The target is a carrier domain-containing protein from unclassified Candidatus Omnitrophota, and the binder is a nanobody; residues are numbered sequentially along each chain as shown.

Target sequence: MEKKLKFIIANCCQIEPSVVGGDAGINATPNWDSFGHLQIMVCVEQEFGVVLDTKTIAQLTSYKDILKYLKTGKKKNGK
Starting binder sequence: DVQLQASGGGSVQAGGSLRLSCVASQNVNDNYAMGWYRQVPGSQRERVALIGSGRTAYAGSVEGRFTISRDNAKNSIYLQMNNLKPEDSAVYYCRANRLGSYWGQGTQVTVSS

This is the structural model for those sequences.
């Protein structure tokens, strides 16, 4: 899960996976702006089989938040 | 592997319009984030437009002038470019990404004043 998520972020932001630290997030990681964030969210939906609404997308602004959501929120993604 | 083929580039005067097309192999559908990028010699590829999961995003420099769309039945995305400016001249690339990414060969757009 963690390795796959870091790879998604790195690829969307056009950086190396090893550069994706635990503090990665919107406006803290190169190219992780609104465009990059939408790209990351689309890829997360597809790779992890989750459905993210607009409110959730706006809240999942960091690697840590996304990872926490994927570990705990998968059972609630139907809302 | 995913293969992408971009087309529709050409030469146009400022104020004109072009429509780019990108056809993907049968293994690419709405399960990929699809997008358009552009590059001028000596620069990195610049993000232009993205479509995925019913959502779109645009670079500020093209918002209101360019429209990305998708036709899942044809495994295709399009970029409608209106009110073209000389600054839009570049090689345009389509991209499909999910875990990794795949790039098409570029199509040249040249806008003359």
């Amino acid at each position: 899960m963690e390795k796959k998520l870091k790879f998604i972020i790195a690829n969307c932001c056009q950086i190396e996976p090893s550069v994706v630290g635990g503090d990665a997030g919107i406006n803290a990681t190169p190219n992780w702006d609104s465009f990059g964030h939408l790209q990351i969210m689309v890829c997360v939906e597809q790779e992890f089989g989750v459905v993210l609404d607009t409110k959730t997308i706006a809240q999942l602004t960091s690697y840590k938040d996304i990872l926490k959501y994927l570990k705990t929120g998968k059972k609630k993604n139907g809302k | 592997d995913v293969q992408l083929q971009a087309s529709g580039g050409g030469s146009v005067q400022a104020g004109g319009s072009l429509r780019l097309s990108c056809v993907a192999s049968q293994n690419v559908n709405d399960n990929y984030a699809m997008g358009w990028y552009r590059q001028v010699p000596g620069s990195q590829r610049e993000r232009v437009a993205l479509i995925g999961s019913g959502r779109t995003a645009y670079a500020g420099s093209v918002e209101g002038r360019f429209t990305i769309s998708r036709d899942n039945a044809k495994n295709s995305i399009y970029l409608q470019m209106n009110n073209l400016k000389p600054e839009d001249s570049a090689v345009y690339y389509c991209r499909a990404n999910r875990l990794g990414s795949y790039w098409g060969q570029g199509t040249q757009v040249t806008v003359s004043s």

Everything said here about structure and binding comes from computational prediction, and none of it has been measured.

The first trial places asparagine in place of Ser53, in CDR2, and binding is predicted to improve over the starting design. Ser53 makes a hydrogen bond to the target's Glu45. Asn53 keeps that bond and adds one to the target's Gln46. The likely reason is size: asparagine is the longer polar side chain and can serve two polar neighbours. The swap is carried forward.

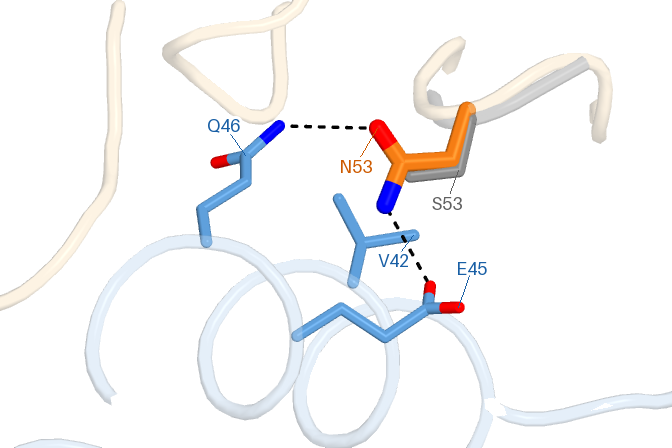
Close-up of asparagine in place of Ser53, with the old side chain in gray, the new one in orange and the target's Val42, Glu45 and Gln46 in blue. Each close-up shows one of several predicted models, with close polar atoms joined by dashes; only those that persist from model to model count as bonds in the text.

Trial 2 combines histidine in place of Asn31 (CDR1) with isoleucine in place of Thr56 (CDR2). Per the model, the pair probably boosts affinity for the target, and it joins the best design so far. Neither residue gains much directly: position 31 stays at the edge of the target's Gln46, and position 56 only grazes the target's Leu38. Elsewhere, Asn53 now packs against the target's Val42, while Leu99 loses its packing on the target's Ile8 and Glu47. These mixed contacts do not explain the gain, nor do they show which swap matters.

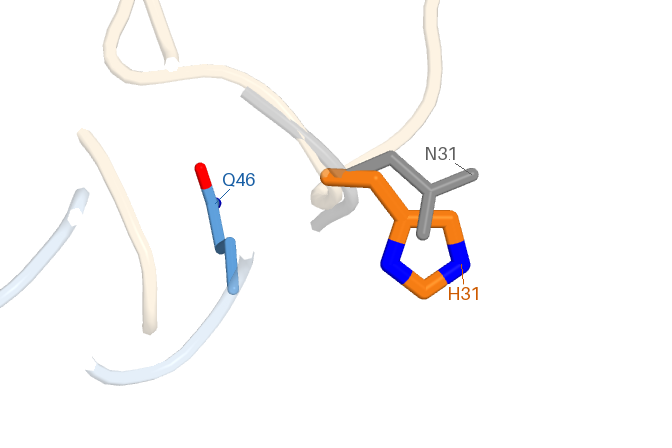
Close-up of histidine in place of Asn31, near the target's Gln46.

Trial 3 brings phenylalanine in place of Leu50 (CDR2) and asparagine in place of Gly100 (CDR3). Applied to this binder, the two together are predicted to be beneficial for binding the target, and both are kept. Leu50 packs on the target's Phe35, Leu38 and Gln39; Phe50 holds all three and reaches Val42 as well. Asn100, like the glycine before it, has only slight contact with the target's Asn11. Ala33 loses its packing on the target's Val42, and Asn97 its hydrogen bond to the target's Gln39. The broader hydrophobic surface of Phe50 may contribute, but the trial does not isolate it.

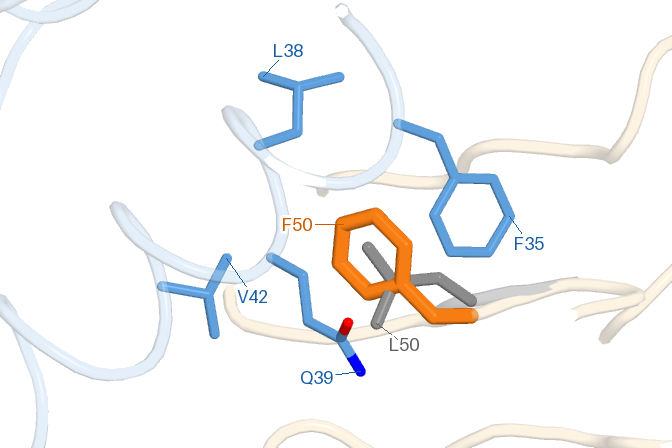
Close-up of phenylalanine in place of Leu50, with the target's Phe35, Leu38, Gln39 and Val42.

Trial 4 puts lysine in place of Arg55 (CDR2) and glutamine in place of Arg98 (CDR3). What follows for predicted binding is a large impairment, and the best design so far stands. Lys55 keeps the salt bridge with the target's Glu45 but loses the hydrogen bond to the backbone of the target's Leu52. The change at 98 is more drastic. Arg98 forms a salt bridge with the target's Glu47, packs on Gln46 and Glu47, and bonds to the backbone of Gln46; Gln98 retains none of this, and only its backbone bonds to the target's Asn11. Glutamine carries no charge to pair with Glu47, which probably accounts for part of the loss.

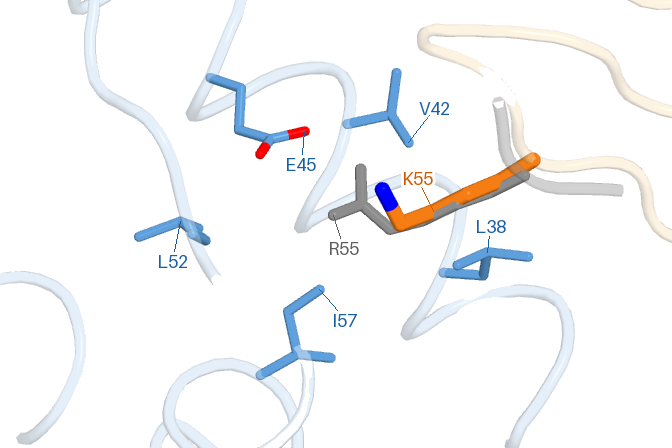
Close-up of lysine in place of Arg55, with the target's Leu38, Val42, Glu45, Leu52 and Ile57.

Trial 5 tests a single swap in CDR1, histidine in place of Tyr32. Following it, the complex with the target is predicted to be less stable, and the swap is not adopted. The backbone of Tyr32 hydrogen-bonds to the target's Gln46; that of His32 does not, leaving slight contact. Asn53 and Arg98 also lose their hydrogen bonds to Gln46. The drop therefore seems to reflect a general loosening around this one target residue.

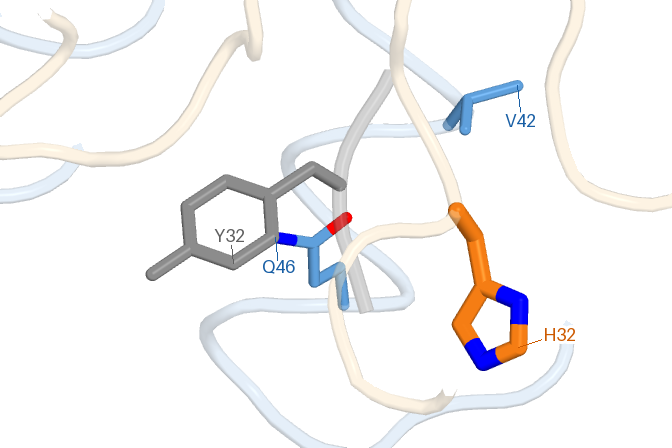
Close-up of histidine in place of Tyr32, with the target's Val42 and Gln46.

Trial 6 uses histidine in place of Tyr32 again, now with isoleucine in place of Asn29 (CDR1) and leucine in place of Phe50. The model rates this combination as the stronger binder, and all three swaps enter the best design so far. This time the backbone of His32 keeps its hydrogen bond to the target's Gln46. Leu50, the starting residue restored, gives up the target's Val42 but still packs on Phe35, Leu38 and Gln39. Ala33 recovers its packing on Val42, and Asn97 its hydrogen bond to Gln39. Ile29 has no steady contact with the target. Since His32 alone was predicted to weaken binding, its effect appears to depend on its companions, though which of them matters is unresolved.

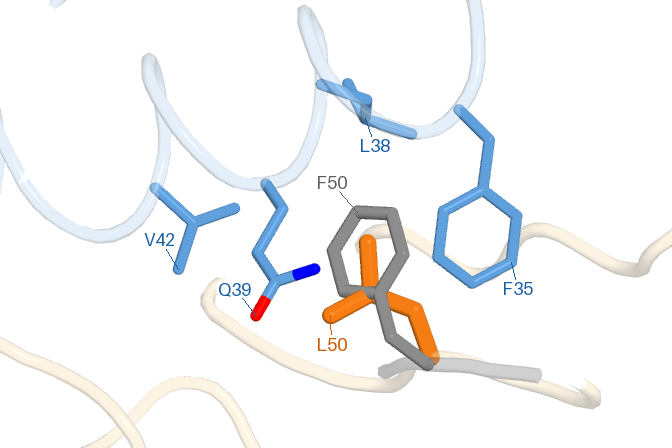
Close-up of leucine in place of Phe50, with the target's Phe35, Leu38, Gln39 and Val42.

Trial 7 makes three swaps: tyrosine in place of Asn53, glutamate in place of Arg98 and phenylalanine in place of Leu99, the last two in CDR3. Binding is predicted to deteriorate sharply, and the best design so far is unchanged. The model cannot place the new side chains reliably, so only the old contacts can be discussed. Asn53 bonds to the target's Glu45 and Gln46, Arg98 pairs with Glu47, and Leu99 packs on Lys4, Phe7 and Glu47. Glutamate at 98 would set a negative charge against the negative Glu47, a plausible source of some of the damage.

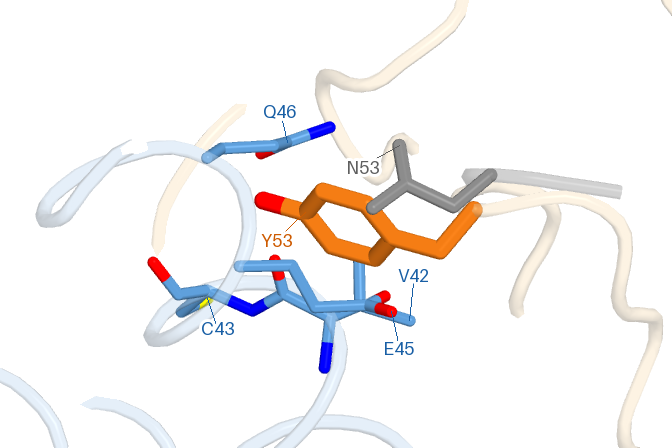
Close-up of tyrosine in place of Asn53, the variant laid onto the earlier design's pose, with the target's Val42, Cys43, Glu45 and Gln46.

Trial 8 pairs lysine in place of Asn97 with alanine in place of Ser101, both in CDR3. Per the model, this probably lowers affinity for the target, so neither is retained. Asn97 hydrogen-bonds to the target's Gln39; Lys97 bonds to Asn11 instead and packs on Cys12 and Gln39. Ala101 loses the slight contact Ser101 had with Asn11. Meanwhile the backbones of His32 and Ala33 lose their hydrogen bonds to the target's Gln46, and Tyr37 loses its own to Gln39. The new lysine contacts apparently do not repay those losses.

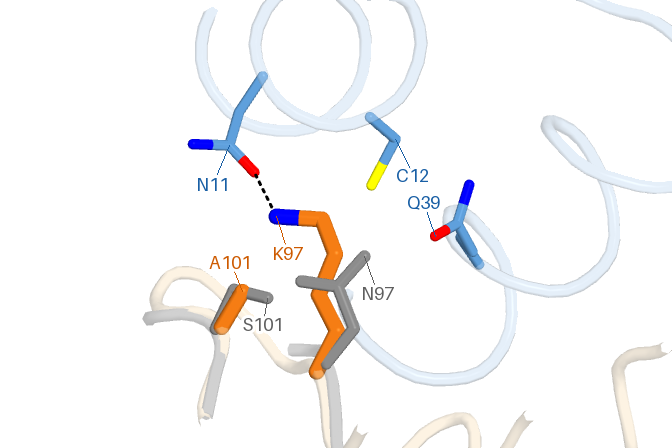
Close-up of lysine in place of Asn97 and alanine in place of Ser101, the old binder laid onto the new pose, with the target's Asn11, Cys12 and Gln39.

Trial 9 introduces phenylalanine in place of Ala57 (CDR2) and valine in place of Arg98. The pair is predicted to be strongly detrimental to binding the target, and it is dropped. Phe57 keeps the packing on the target's Phe35 and extends it to Leu38. Val98, however, loses the salt bridge with Glu47 and every contact with Gln46, retaining only light touches on Asn11 and Cys43. An uncharged hydrocarbon side chain cannot replace what arginine does here, which may outweigh the added packing at 57.

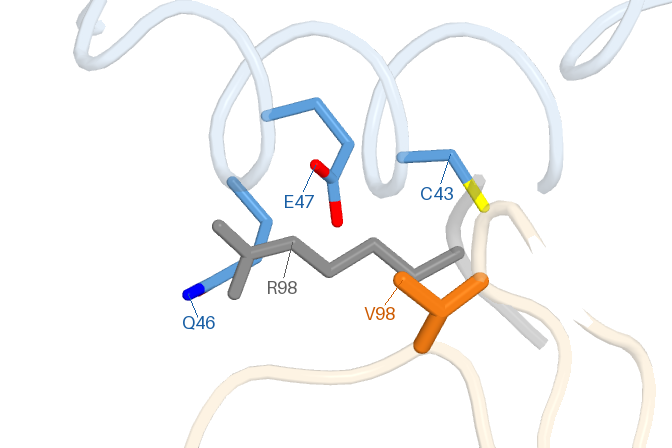
Close-up of valine in place of Arg98, with the target's Cys43, Gln46 and Glu47.

Trial 10 sets tyrosine in place of His32, leucine in place of Ala57 and tyrosine in place of Asn100. The predicted consequence is a large impairment, and the best design so far remains as it was. Yet the backbone of Tyr32 still bonds to the target's Gln46, Leu57 packs on Phe35 and additionally Leu38, and Tyr100 touches Asn11 as lightly as before. The contacts do not explain this result.

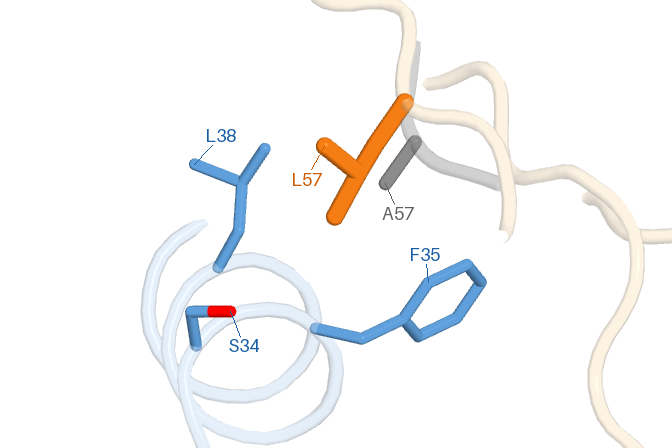
Close-up of leucine in place of Ala57, with the target's Ser34, Phe35 and Leu38.

Trial 11 isolates one position, with asparagine in place of Ala33 in CDR1. The complex with the target is predicted to be far less stable, and alanine stays. Asn33 preserves both the packing on the target's Val42 and the backbone hydrogen bond to Gln46. The losses fall on its neighbours: Leu50 no longer packs on the target's Leu38, and Asn97 no longer bonds to Gln39. A bulkier, polar side chain is probably a poor match for hydrophobic Val42.

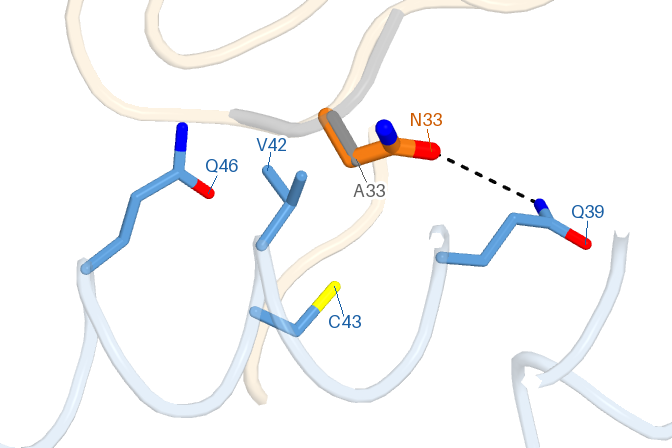
Close-up of asparagine in place of Ala33, with the target's Gln39, Val42, Cys43 and Gln46.

Trial 12 joins asparagine in place of Asp30 (CDR1) to glycine in place of Arg98. The model flags affinity as reduced, and the swaps are set aside. Position 30 has only slight contact with the target's Gln46 before and after. Gly98 forms a backbone hydrogen bond to the target's Asn11 but loses the arginine's links to Gln46 and Glu47. With no side chain, glycine cannot supply the missing charge, a likely contributor even though several neighbouring residues gain contacts.

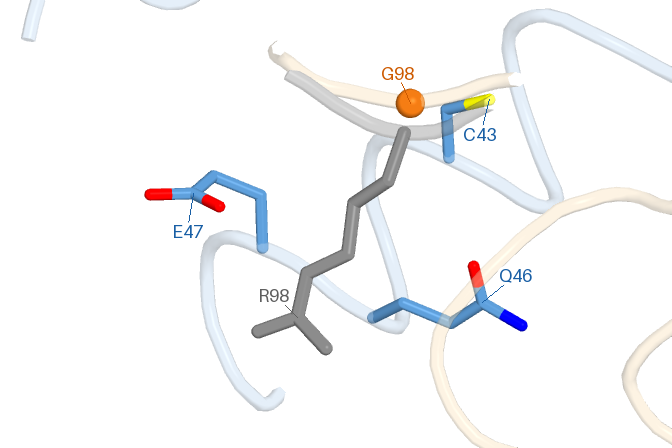
Close-up of glycine in place of Arg98, with the target's Cys43, Gln46 and Glu47.

Trial 13 combines glutamate in place of Asp30, aspartate in place of Ala59 (CDR2) and glycine in place of Asn100. Binding is predicted to weaken relative to the best design so far, which is kept. All three positions sit at the margins, lightly touching the target's Gln46, Phe35 and Asn11 respectively, and none of that changes. Asn97 even gains packing on the target's Cys43. The contacts leave the decline unexplained.

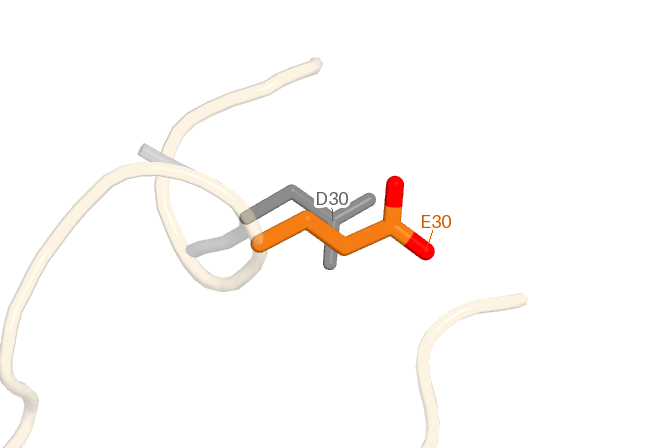
Close-up of glutamate in place of Asp30, with no target residue close enough to be drawn.

Trial 14 places threonine in place of Ala33, histidine in place of Arg95 and glutamate in place of Ser101. Per the model, the trio probably lowers affinity by a wide margin, and it is rejected. Thr33 packs on the target's Gln39 instead of Val42 and loses its backbone bond to Gln46. Arg95 hydrogen-bonds to the backbone of the target's Asn11, whereas His95 has only light contact with Gln14 and Gln39. Glu101 gains a hydrogen bond to Gln14, but the backbones of His32 and Arg45 lose theirs to the target. One new bond probably cannot offset so many lost.

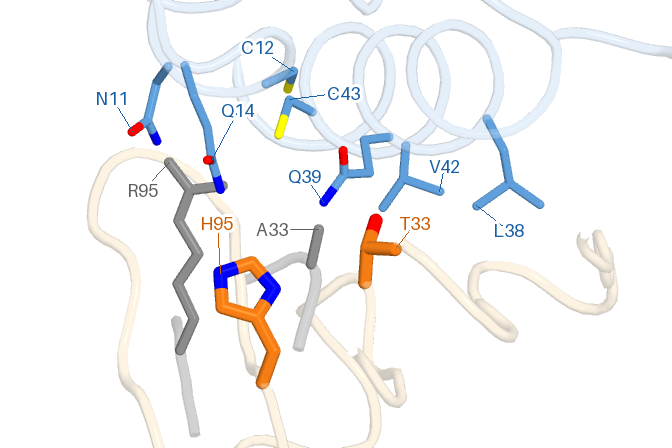
Close-up of threonine in place of Ala33 and histidine in place of Arg95, with the target's Asn11, Cys12, Gln14, Leu38, Gln39, Val42 and Cys43.

Trial 15 tries proline in place of Arg55 and phenylalanine in place of Leu99. Applied to this binder, they are predicted to be severely detrimental, and both are discarded. The new side chains have no dependable placement in the model. Arg55 forms a salt bridge with the target's Glu45, bonds to the backbone of Leu52, and packs on Leu38 and Ile57. Proline is uncharged and cannot form that salt bridge, which probably hurts; the share due to Phe99 is unknown.

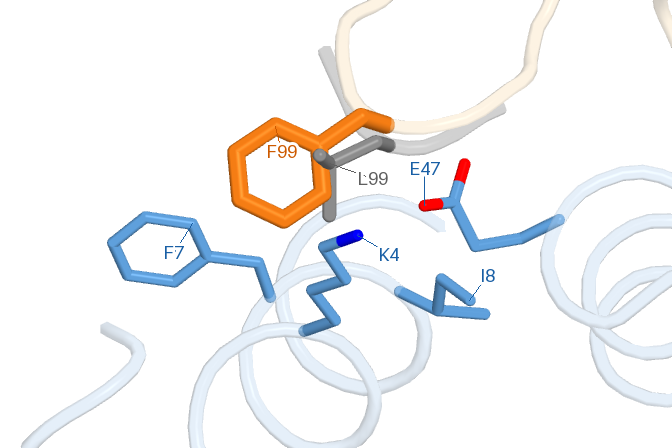
Close-up of phenylalanine in place of Leu99, with the target's Lys4, Phe7, Ile8 and Glu47.

Trial 16 sets proline in place of Ile56 and serine in place of Arg95. A large loss of binding is predicted, and the best design so far is untouched. Again the model gives no trustworthy position for the new residues. Ile56 only skims the target's Leu38, while Arg95 bonds to the backbone of Asn11. Serine is much shorter and may not reach that far, but proline's part cannot be separated.

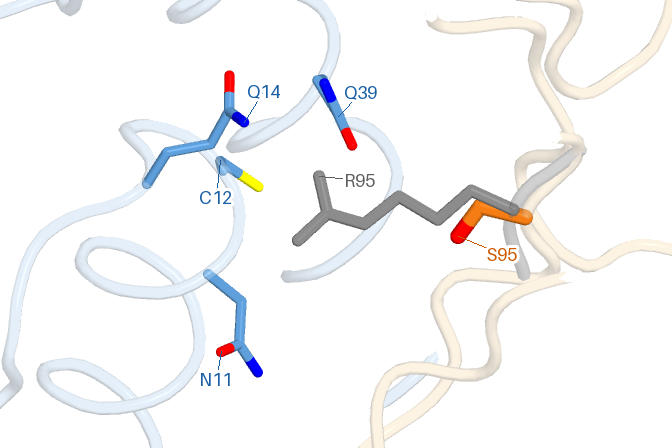
Close-up of serine in place of Arg95, the variant laid onto the earlier design's pose, with the target's Asn11, Cys12, Gln14 and Gln39.

Trial 17 changes position 56 alone, with tyrosine in place of Ile56. The complex is predicted to be about equally stable, so the swap is not carried forward. Both side chains make only slight contact with the target's Leu38, which probably explains why the exchange matters so little.

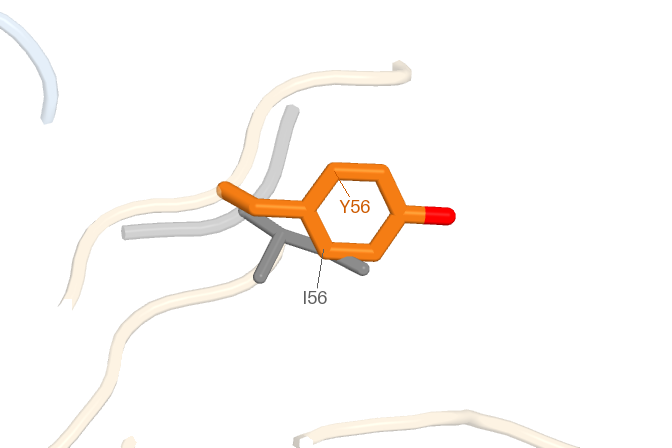
Close-up of tyrosine in place of Ile56, with no target residue close enough to be drawn.

Trial 18 brings tryptophan in place of Tyr58 (CDR2), alanine in place of Arg98 and isoleucine in place of Leu99. The predicted effect on binding is a large impairment, and none of the three is kept. Trp58 touches the target's Phe35 as lightly as tyrosine did. Ile99 still packs on Lys4 and Glu47 but exchanges Phe7 for Ile8. Ala98 loses the salt bridge with Glu47 and all contact with Gln46, its backbone bonding to Asn11 instead. Small, uncharged alanine is probably part of the problem.

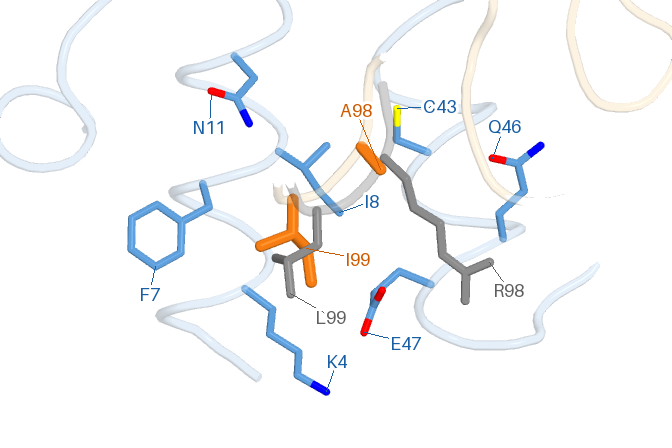
Close-up of isoleucine in place of Leu99 and alanine in place of Arg98, with the target's Lys4, Phe7, Ile8, Asn11, Cys43, Gln46 and Glu47.

Trial 19 returns to lysine in place of Asn97, this time alone. Binding is predicted to deteriorate, and asparagine stays. As in trial 8, Lys97 bonds to the target's Asn11 and packs on Cys12 and Gln39, while the backbones of His32 and Ala33 lose their bonds to Gln46. Here the backbone of Arg45 also loses its bond to Gln14. The lysine is thus enough by itself to weaken predicted binding, probably because its own contacts come at the expense of others.

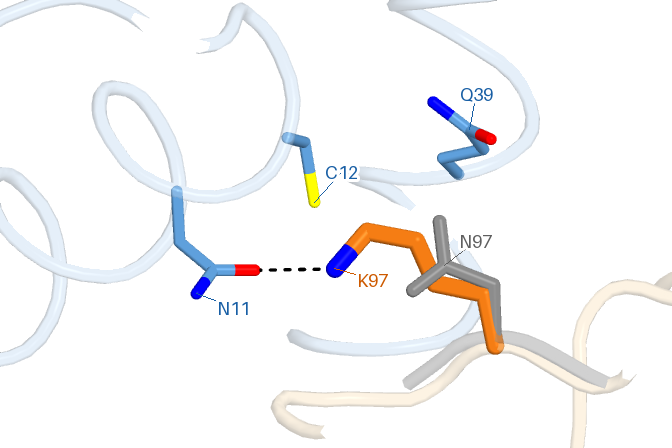
Close-up of lysine in place of Asn97, the old binder laid onto the new pose, with the target's Asn11, Cys12 and Gln39.

The overall best is the design that emerged from trial 6, predicted to bind far better than the starting one. It differs from the start by Ile29, His31, His32, Asn53, Ile56 and Asn100.

Final binder sequence: DVQLQASGGGSVQAGGSLRLSCVASQNVIDHHAMGWYRQVPGSQRERVALIGNGRIAYAGSVEGRFTISRDNAKNSIYLQMNNLKPEDSAVYYCRANRLNSYWGQGTQVTVSS

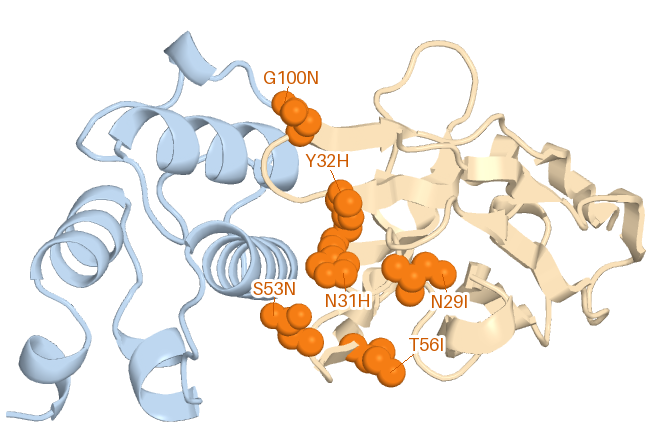
The whole final complex, with the target in pale blue, the binder in pale orange and the side chains that differ from the start as orange spheres.

What this target wants, so far as the predictions go, is positive charge set against its acidic helix residues, with compact hydrophobic and polar side chains between. Arginine is favored at 98, facing the target's Glu47 and Gln46: glutamine, glutamate, valine, glycine and alanine all accompany predicted losses, though always alongside other swaps. Arginine is also favored at 55, against Glu45 and the backbone of Leu52, and at 95, against the backbone of Asn11, again with evidence only from combinations.

Position 53 calls for a polar side chain that can reach both Glu45 and Gln46, and asparagine is predicted to beat serine there on its own. Position 97 favors asparagine, bonded to Gln39, over lysine. Position 33 favors small alanine beside Val42; asparagine alone is costly, and threonine fares badly in company. Leucine at 99 suits the patch formed by Lys4, Phe7 and Glu47, while phenylalanine and isoleucine appear only in losing combinations. At position 50, leucine and phenylalanine each appear in improved combinations, so a hydrophobic residue seems to matter more than which of the two it is.

Position 56 tolerates isoleucine or tyrosine, having little contact to lose. Histidine at 32 depends on its surroundings. The predictions advise against removing or reversing the charge at 98, and against judging a swap by its new contacts alone: larger side chains at 57 and lysine at 97 gained packing in designs that were nonetheless predicted to bind less well.